User: The target is an Actinomycetes nitroreductase: MRAPIGLYRAGLGFVFGRRLMMLEHTGRSSGESRYVVLEVVSSPNPNEVVIASALGRRAQWLRNLVAEPRCHVSIGLRRRVPASAEVLEPAEATAYLAAYQVQHPRVWKELNALMTSLHDENPDYEIPLVRITLRQEAALSNL
The starting minibinder is: NKFSIDLAKVDEKGIEKAVEQFEKAVKTGHIKEFLALLPDHPITDAVKRILGDKDPDDLTEDDIETGLILFVKWLASQ

Predicted complex (target, then binder):
């Protein structure tokens, strides 16, 4: 009695469409490509996604993006789209997180419980958020 | 209905396979077999509670969404 999922498509989408993305980023020490699947916190338009480092003190993918902001994103039907990362200012991050907890209250509840357990209620901990801007491809309609 | 997660390999295909195995477990109803692969960890304990404490036929979309998001966050922490 499970909902059918159009996930049989090789290498294209995830269960929740644009809710997850694959990030290809550069290892800051090795120079090698690294891969991680991340939740999309917000996507205000097709070429902009916001992601968060909620459960790690300082995720390796975040440290790598700070060192080399150029990356690639696979999301929905798009694969390895060239992109660039920018760490959000705290006030902007707070606004995205406030919207997130309204949109996903059950997930937020579980995240809060885990953050308490994993961070020992550190009052200085701030969840880092990153904006990733996907490069638009030239369209023939401009001719 | 065999499941495997190779945590020693964090390449693109290994990560895609891990997510696909979660989805396969949901589709086939073999959730408990999938959950048995997860090591003890605060995040995976939450995934096991959310998805393993119910009969698979009683799981809601909200359960599956929450479990998937936490599973992905655990993968990202590896």

Expert: Every structure and binding effect here is predicted by computation, not measured.

User: What happens with binder substitutions E to D at position 65 and A to L at position 76?

Expert: In helix 4, E65 forms a salt bridge with target R19 and contacts F16 and H104; A76 grazes target V36, V37 and L38. Predicted affinity is far lower, with no reliable pose. Aspartate may fall short, or leucine may crowd the target's strand.

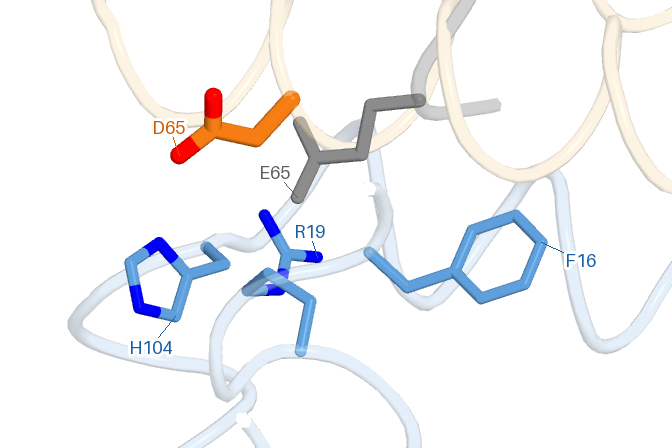
E to D at position 65 near target F16, R19 and H104, with old side chain gray, new orange and target blue. Dashes in these pictures mark polar contacts in a single prediction; the text follows the consensus of the predictions, so the two can differ.

User: And V to T at position 10, E to L at 16, K to A at 27 and K to H at 73?

Expert: V10 brushes target Y35, E16 meets M22, K27 is free, and K73 pairs with target E39 beside L55 and L111. Predicted binding is improved, making this the current lead. H73 hydrogen-bonds to target E39 and contacts A54 and L111. L16 plausibly suits nonpolar target M22, though no substitution is isolated.

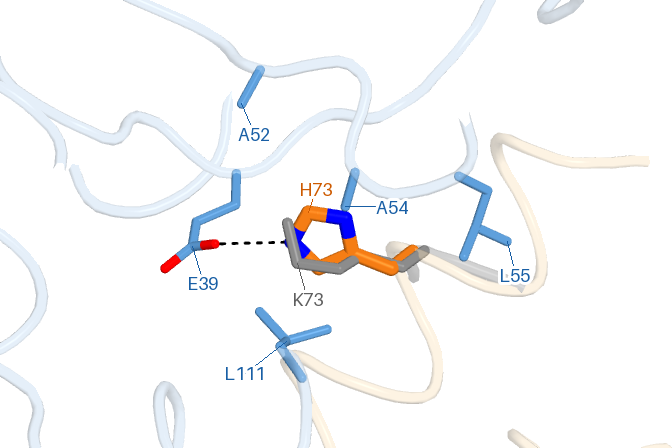
K to H at position 73, near target E39, A54 and L111.

User: Next, V to A at position 19, T to W at 28, P to T at 42 and E to F at 65?

Expert: V19 touches target V37, T28 nothing, P42 target L118, and E65 pairs with target R19. This scores far below the current lead. A19 loses its contact and F65 cannot form the salt bridge; either might contribute.

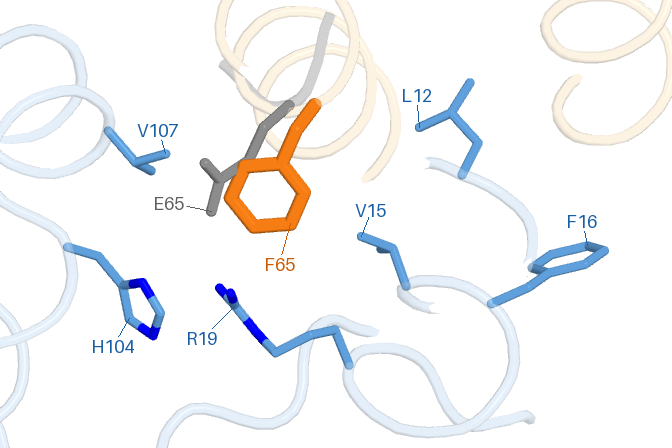
E to F at position 65, near target V15 and R19.

User: What about T to V at position 10, E to S at 12, L to Y at 68 and L to F at 70?

Expert: T10 and E12 adjoin target Y35, E12 also M22; L68 meets target F16, and L70 target E110 and L111. Predicted binding is sharply reduced. The binder shifts, and I69 and H73 lose target V107 and L111, respectively. The larger rings may disturb helix 4's fit.

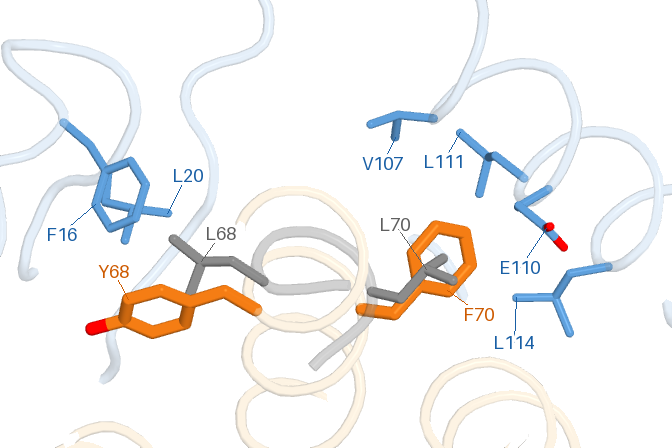
L to Y at position 68 and L to F at 70, near target F16 and L111.

User: L to A at position 16, A to K at 46, L to E at 59 and H to D at 73?

Expert: L16 contacts target M22, A46 skims E110 and L114, L59 is free, and H73 bonds to target E39. Predicted affinity is much lower, and no dependable pose emerges. Repulsion between D73 and target E39 is one possibility.

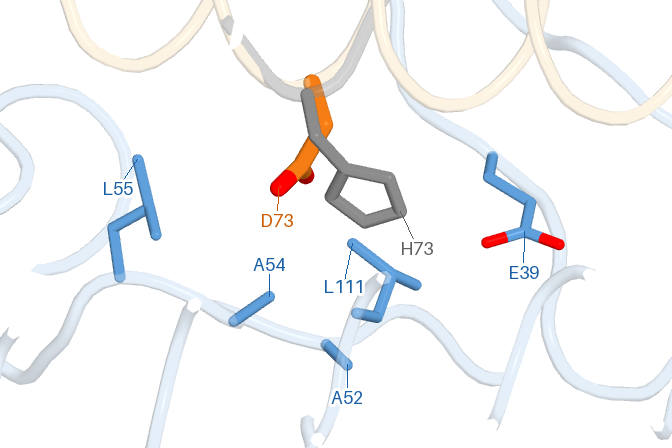
H to D at position 73, overlaid on the lead's pose near target E39.

User: How about P to Y at position 42 and I to V at 64?

Expert: They touch target L118 and L12, respectively. Predicted binding is essentially unchanged. In a shifted pose, Y42 meets target A113 and L114 while V64 loses contact, suggesting both positions are flexible in their requirements.

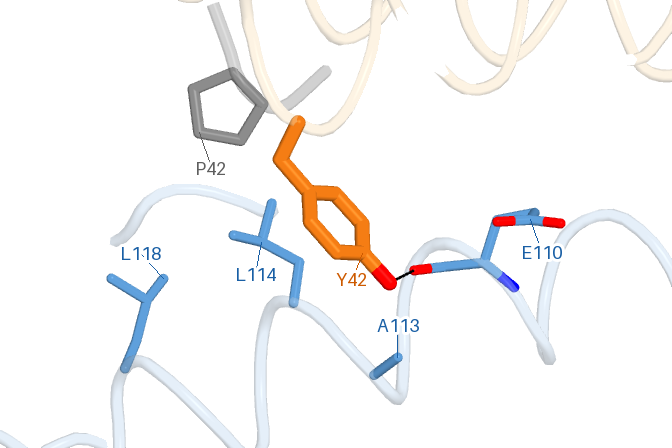
P to Y at position 42, near target A113, L114 and L118.

User: D to N at position 62 with I to T at 64?

Expert: D62 forms a salt bridge with target R106; I64 touches target L12. The mutant scores level with the current lead. The pose moves, T64 loses contact, and N62 hydrogen-bonds to target R106, so that charge seems dispensable.

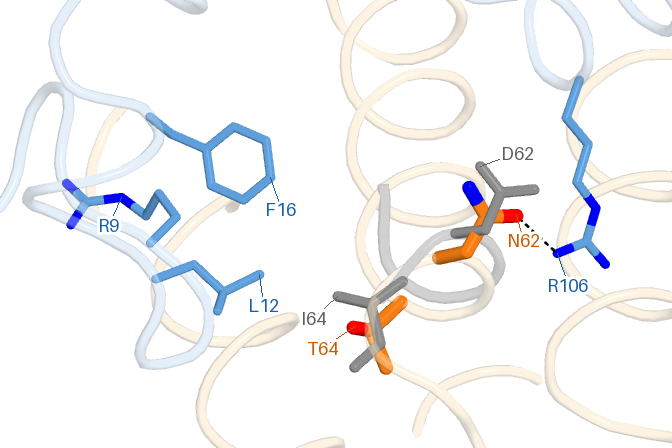
D to N at position 62 and I to T at 64, near target R106 and L12.

User: S to K at position 4, D to T at 11, D to K at 57 and H to K at 73?

Expert: Of the loop residues, only D11 grazes the target, at Y35; H73 contacts target E39, A54 and L111. Predicted affinity is lower. The pose shifts, and K73 regains its salt bridge but misses target A54. A ring may fit better here, though the other substitutions could matter.

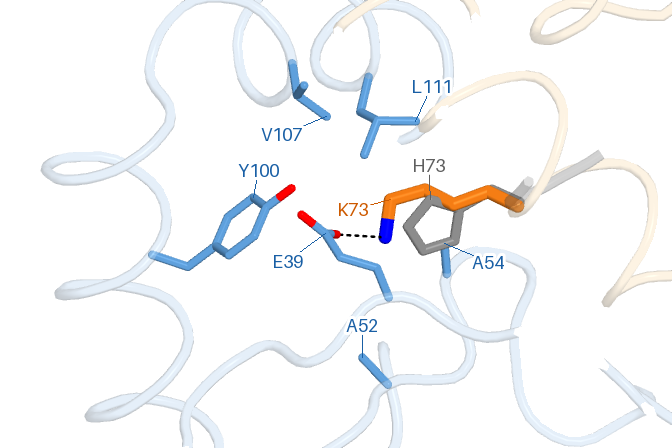
H to K at position 73, near target E39, A54 and L111.

User: E to L at position 12, A to E at 27, L to Y at 59 and L to N at 70?

Expert: E12 rests on target M22 and Y35, A27 brushes G6, L59 is free, and L70 meets target E110 and L111. Predicted binding is greatly reduced, without a trustworthy pose. Polar N70 may suit target L111 poorly.

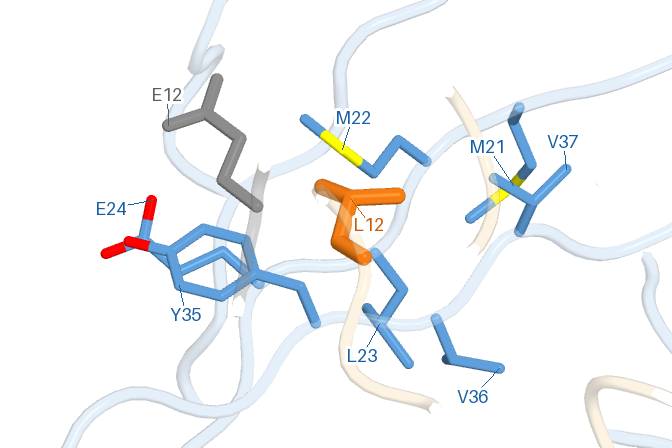
E to L at position 12, overlaid on the lead's pose near target M22 and Y35.

User: A to E at position 27 with H to Y at 73?

Expert: A27 skims target G6, and H73 bonds to target E39. Predicted affinity is similar. E27 reaches target Y8, while Y73 preserves histidine's contacts, probably because it too is a hydrogen-bonding ring.

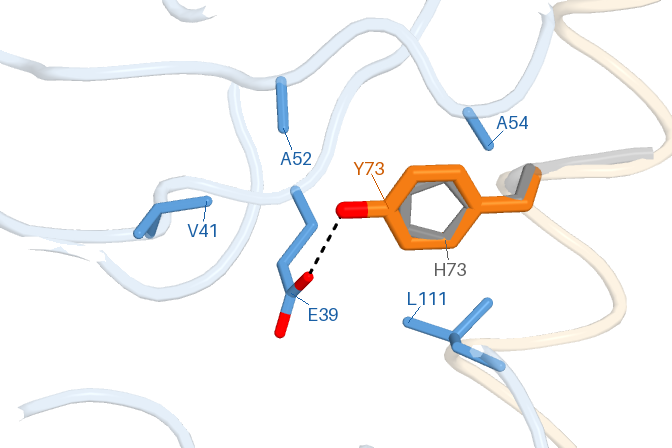
H to Y at position 73, near target E39, A54 and L111.

User: T to P at position 66 and A to S at 76?

Expert: T66 contacts target V107 and E110; A76 grazes target V36 to L38 and W61. Predicted binding holds steady. P66 meets target R106, which loses its salt bridge with D62. S76 keeps alanine's light contacts, presumably by staying small.

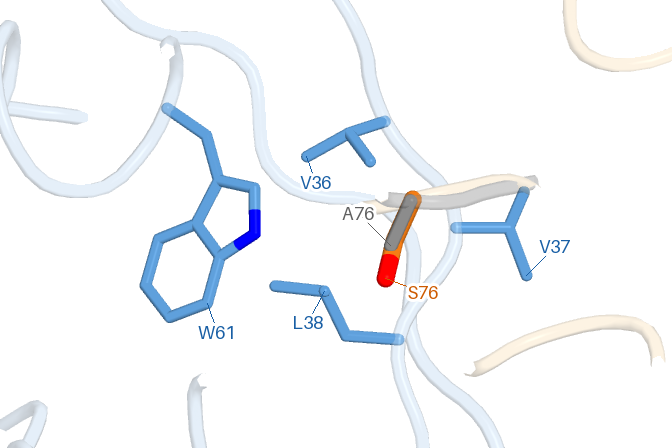
A to S at position 76, near target V36, L38 and W61.

User: E to T at position 12, I to L at 64, L to Y at 70 and H to T at 73?

Expert: E12 contacts target M22 and Y35, I64 target L12, and L70 and H73 both target L111. This scores far below the current lead, with no credible pose. Tyrosine may be too bulky, or threonine too short for target E39.

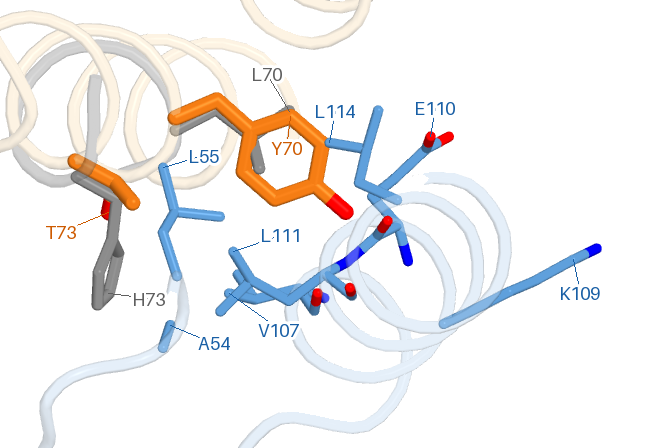
L to Y at position 70 and H to T at 73, overlaid on the lead's pose near target L111.

User: P to N at position 42, I to V at 43, D to E at 62 and V to I at 72?

Expert: In order, they touch target L118; L55 and L114; R106; and L20, V37 and L38. Predicted affinity hardly moves. N42 adds a hydrogen bond to target S117 and E62 loses the salt bridge. V43 and I72 keep their partners, as similar branched side chains might.

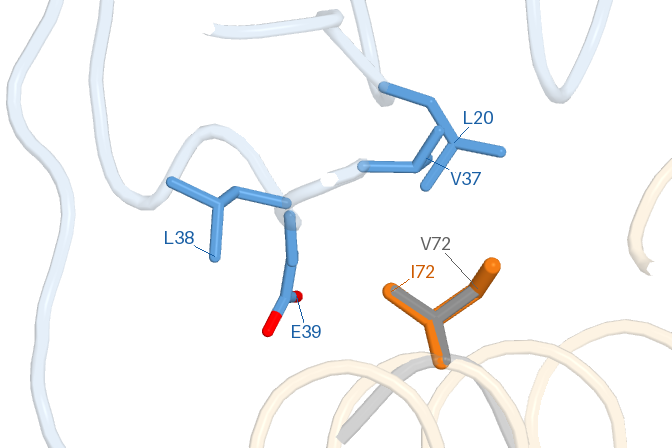
V to I at position 72, near target L20, V37 and L38.

User: I to V at position 15 and K to E at 24?

Expert: In helix 1, I15 lies against target Y35, V36 and V37; K24 makes no lasting contact. Predicted affinity is higher, and this becomes the current lead. V15 keeps only target Y35, whose backbone now hydrogen-bonds with T10's. Valine may let the loop approach, though E24, still without contacts, could contribute.

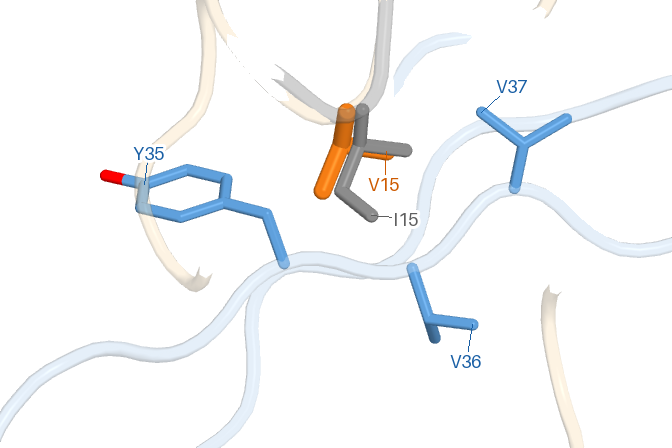
I to V at position 15, near target Y35, V36 and V37.

User: D to T at position 11 and H to D at 30?

Expert: D11 brushes target Y35, and H30 is free. Predicted binding is about unchanged. So are the contacts, which fits peripheral positions.

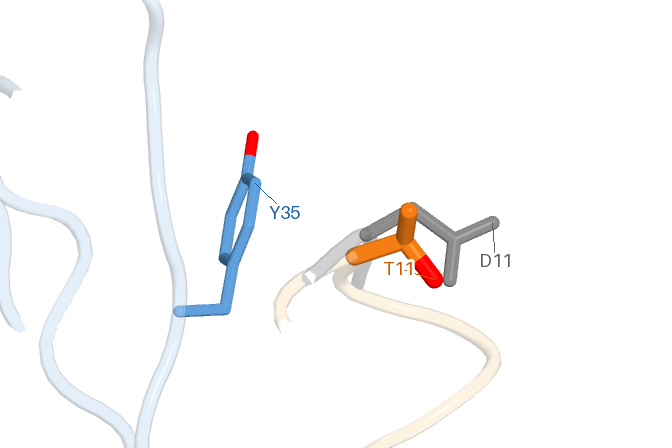
D to T at position 11, near target Y35.

User: L to A at position 59 and E to T at 65?

Expert: L59 grazes target M1, and E65 pairs with target R19. The mutant scores alongside the current lead. A59 loses contact and T65 meets target F16, so losing this salt bridge alone is unlikely to explain the earlier drops.

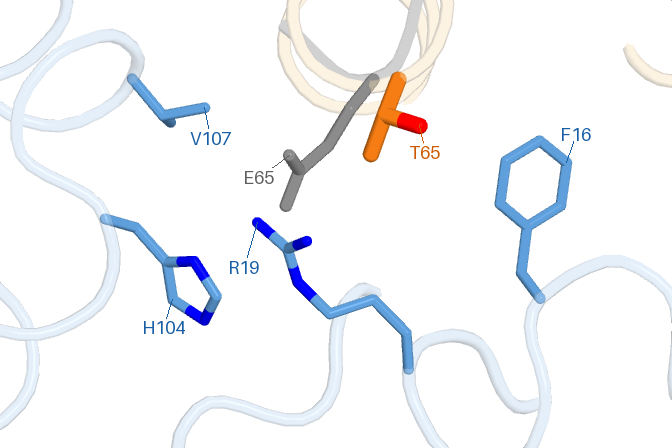
E to T at position 65, near target F16 and R19.

User: A to N at position 27, T to A at 28, P to H at 42 and A to D at 76?

Expert: A27 skims target R9, T28 is free, P42 touches target L118, and A76 grazes target V36 to L38 and W61. Predicted affinity is far lower. D76 hydrogen-bonds to target W61 but presses a charge against V36 and L38, possibly causing the accompanying shift in pose.

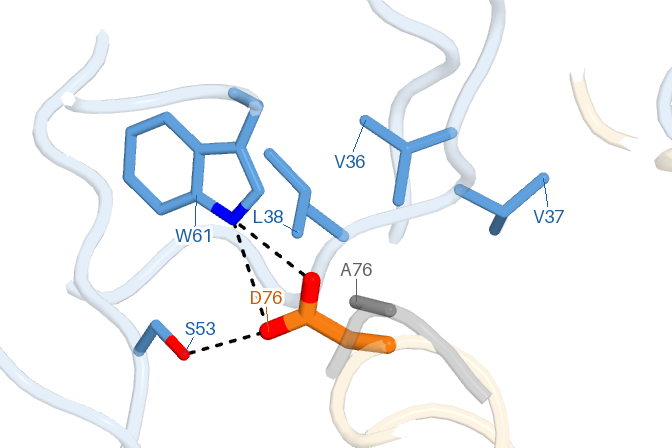
A to D at position 76, near target V36, L38 and W61.

User: Which design is best overall?

Expert: The current lead, carrying T10, V15, L16, E24, A27 and H73, scores far above the start, with a confidently predicted interface: NKFSIDLAKTDEKGVLKAVEQFEEAVATGHIKEFLALLPDHPITDAVKRILGDKDPDDLTEDDIETGLILFVHWLASQ

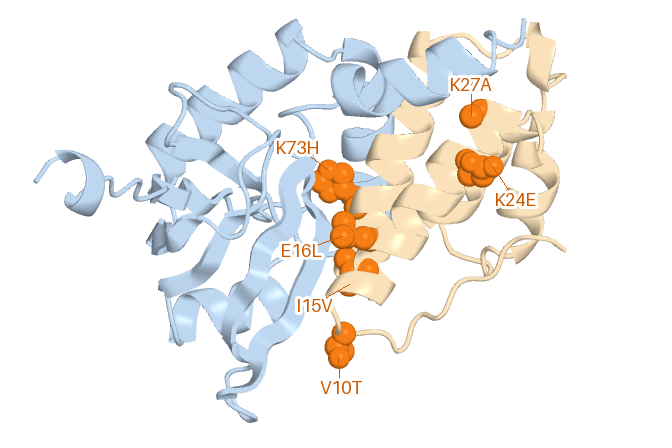
The final complex, with target pale blue, binder pale orange and substituted side chains as orange spheres.

User: What does this target want from a binder?

Expert: The predictions favor nonpolar packing along helix 4: L68 on target F16, I69 on V107, L70 on L111, and valine or isoleucine at 72 on L20, V37 and L38. They favor a hydrogen-bonding ring at 73, histidine or tyrosine, facing target E39, and alanine or serine at 76.

In helix 1, they favor V15, L16 and V19 against target Y35, M22 and V37, with the preceding loop bonding to target Y35's backbone. Helix 3 adds a branched residue at 43 against target L55 and L114. The salt bridges from positions 62 and 65 appear individually optional.

They argue against replacing E12 or L70, against aspartate or threonine at 73, and against bulk or charge at 76, although each of these appears only alongside other substitutions.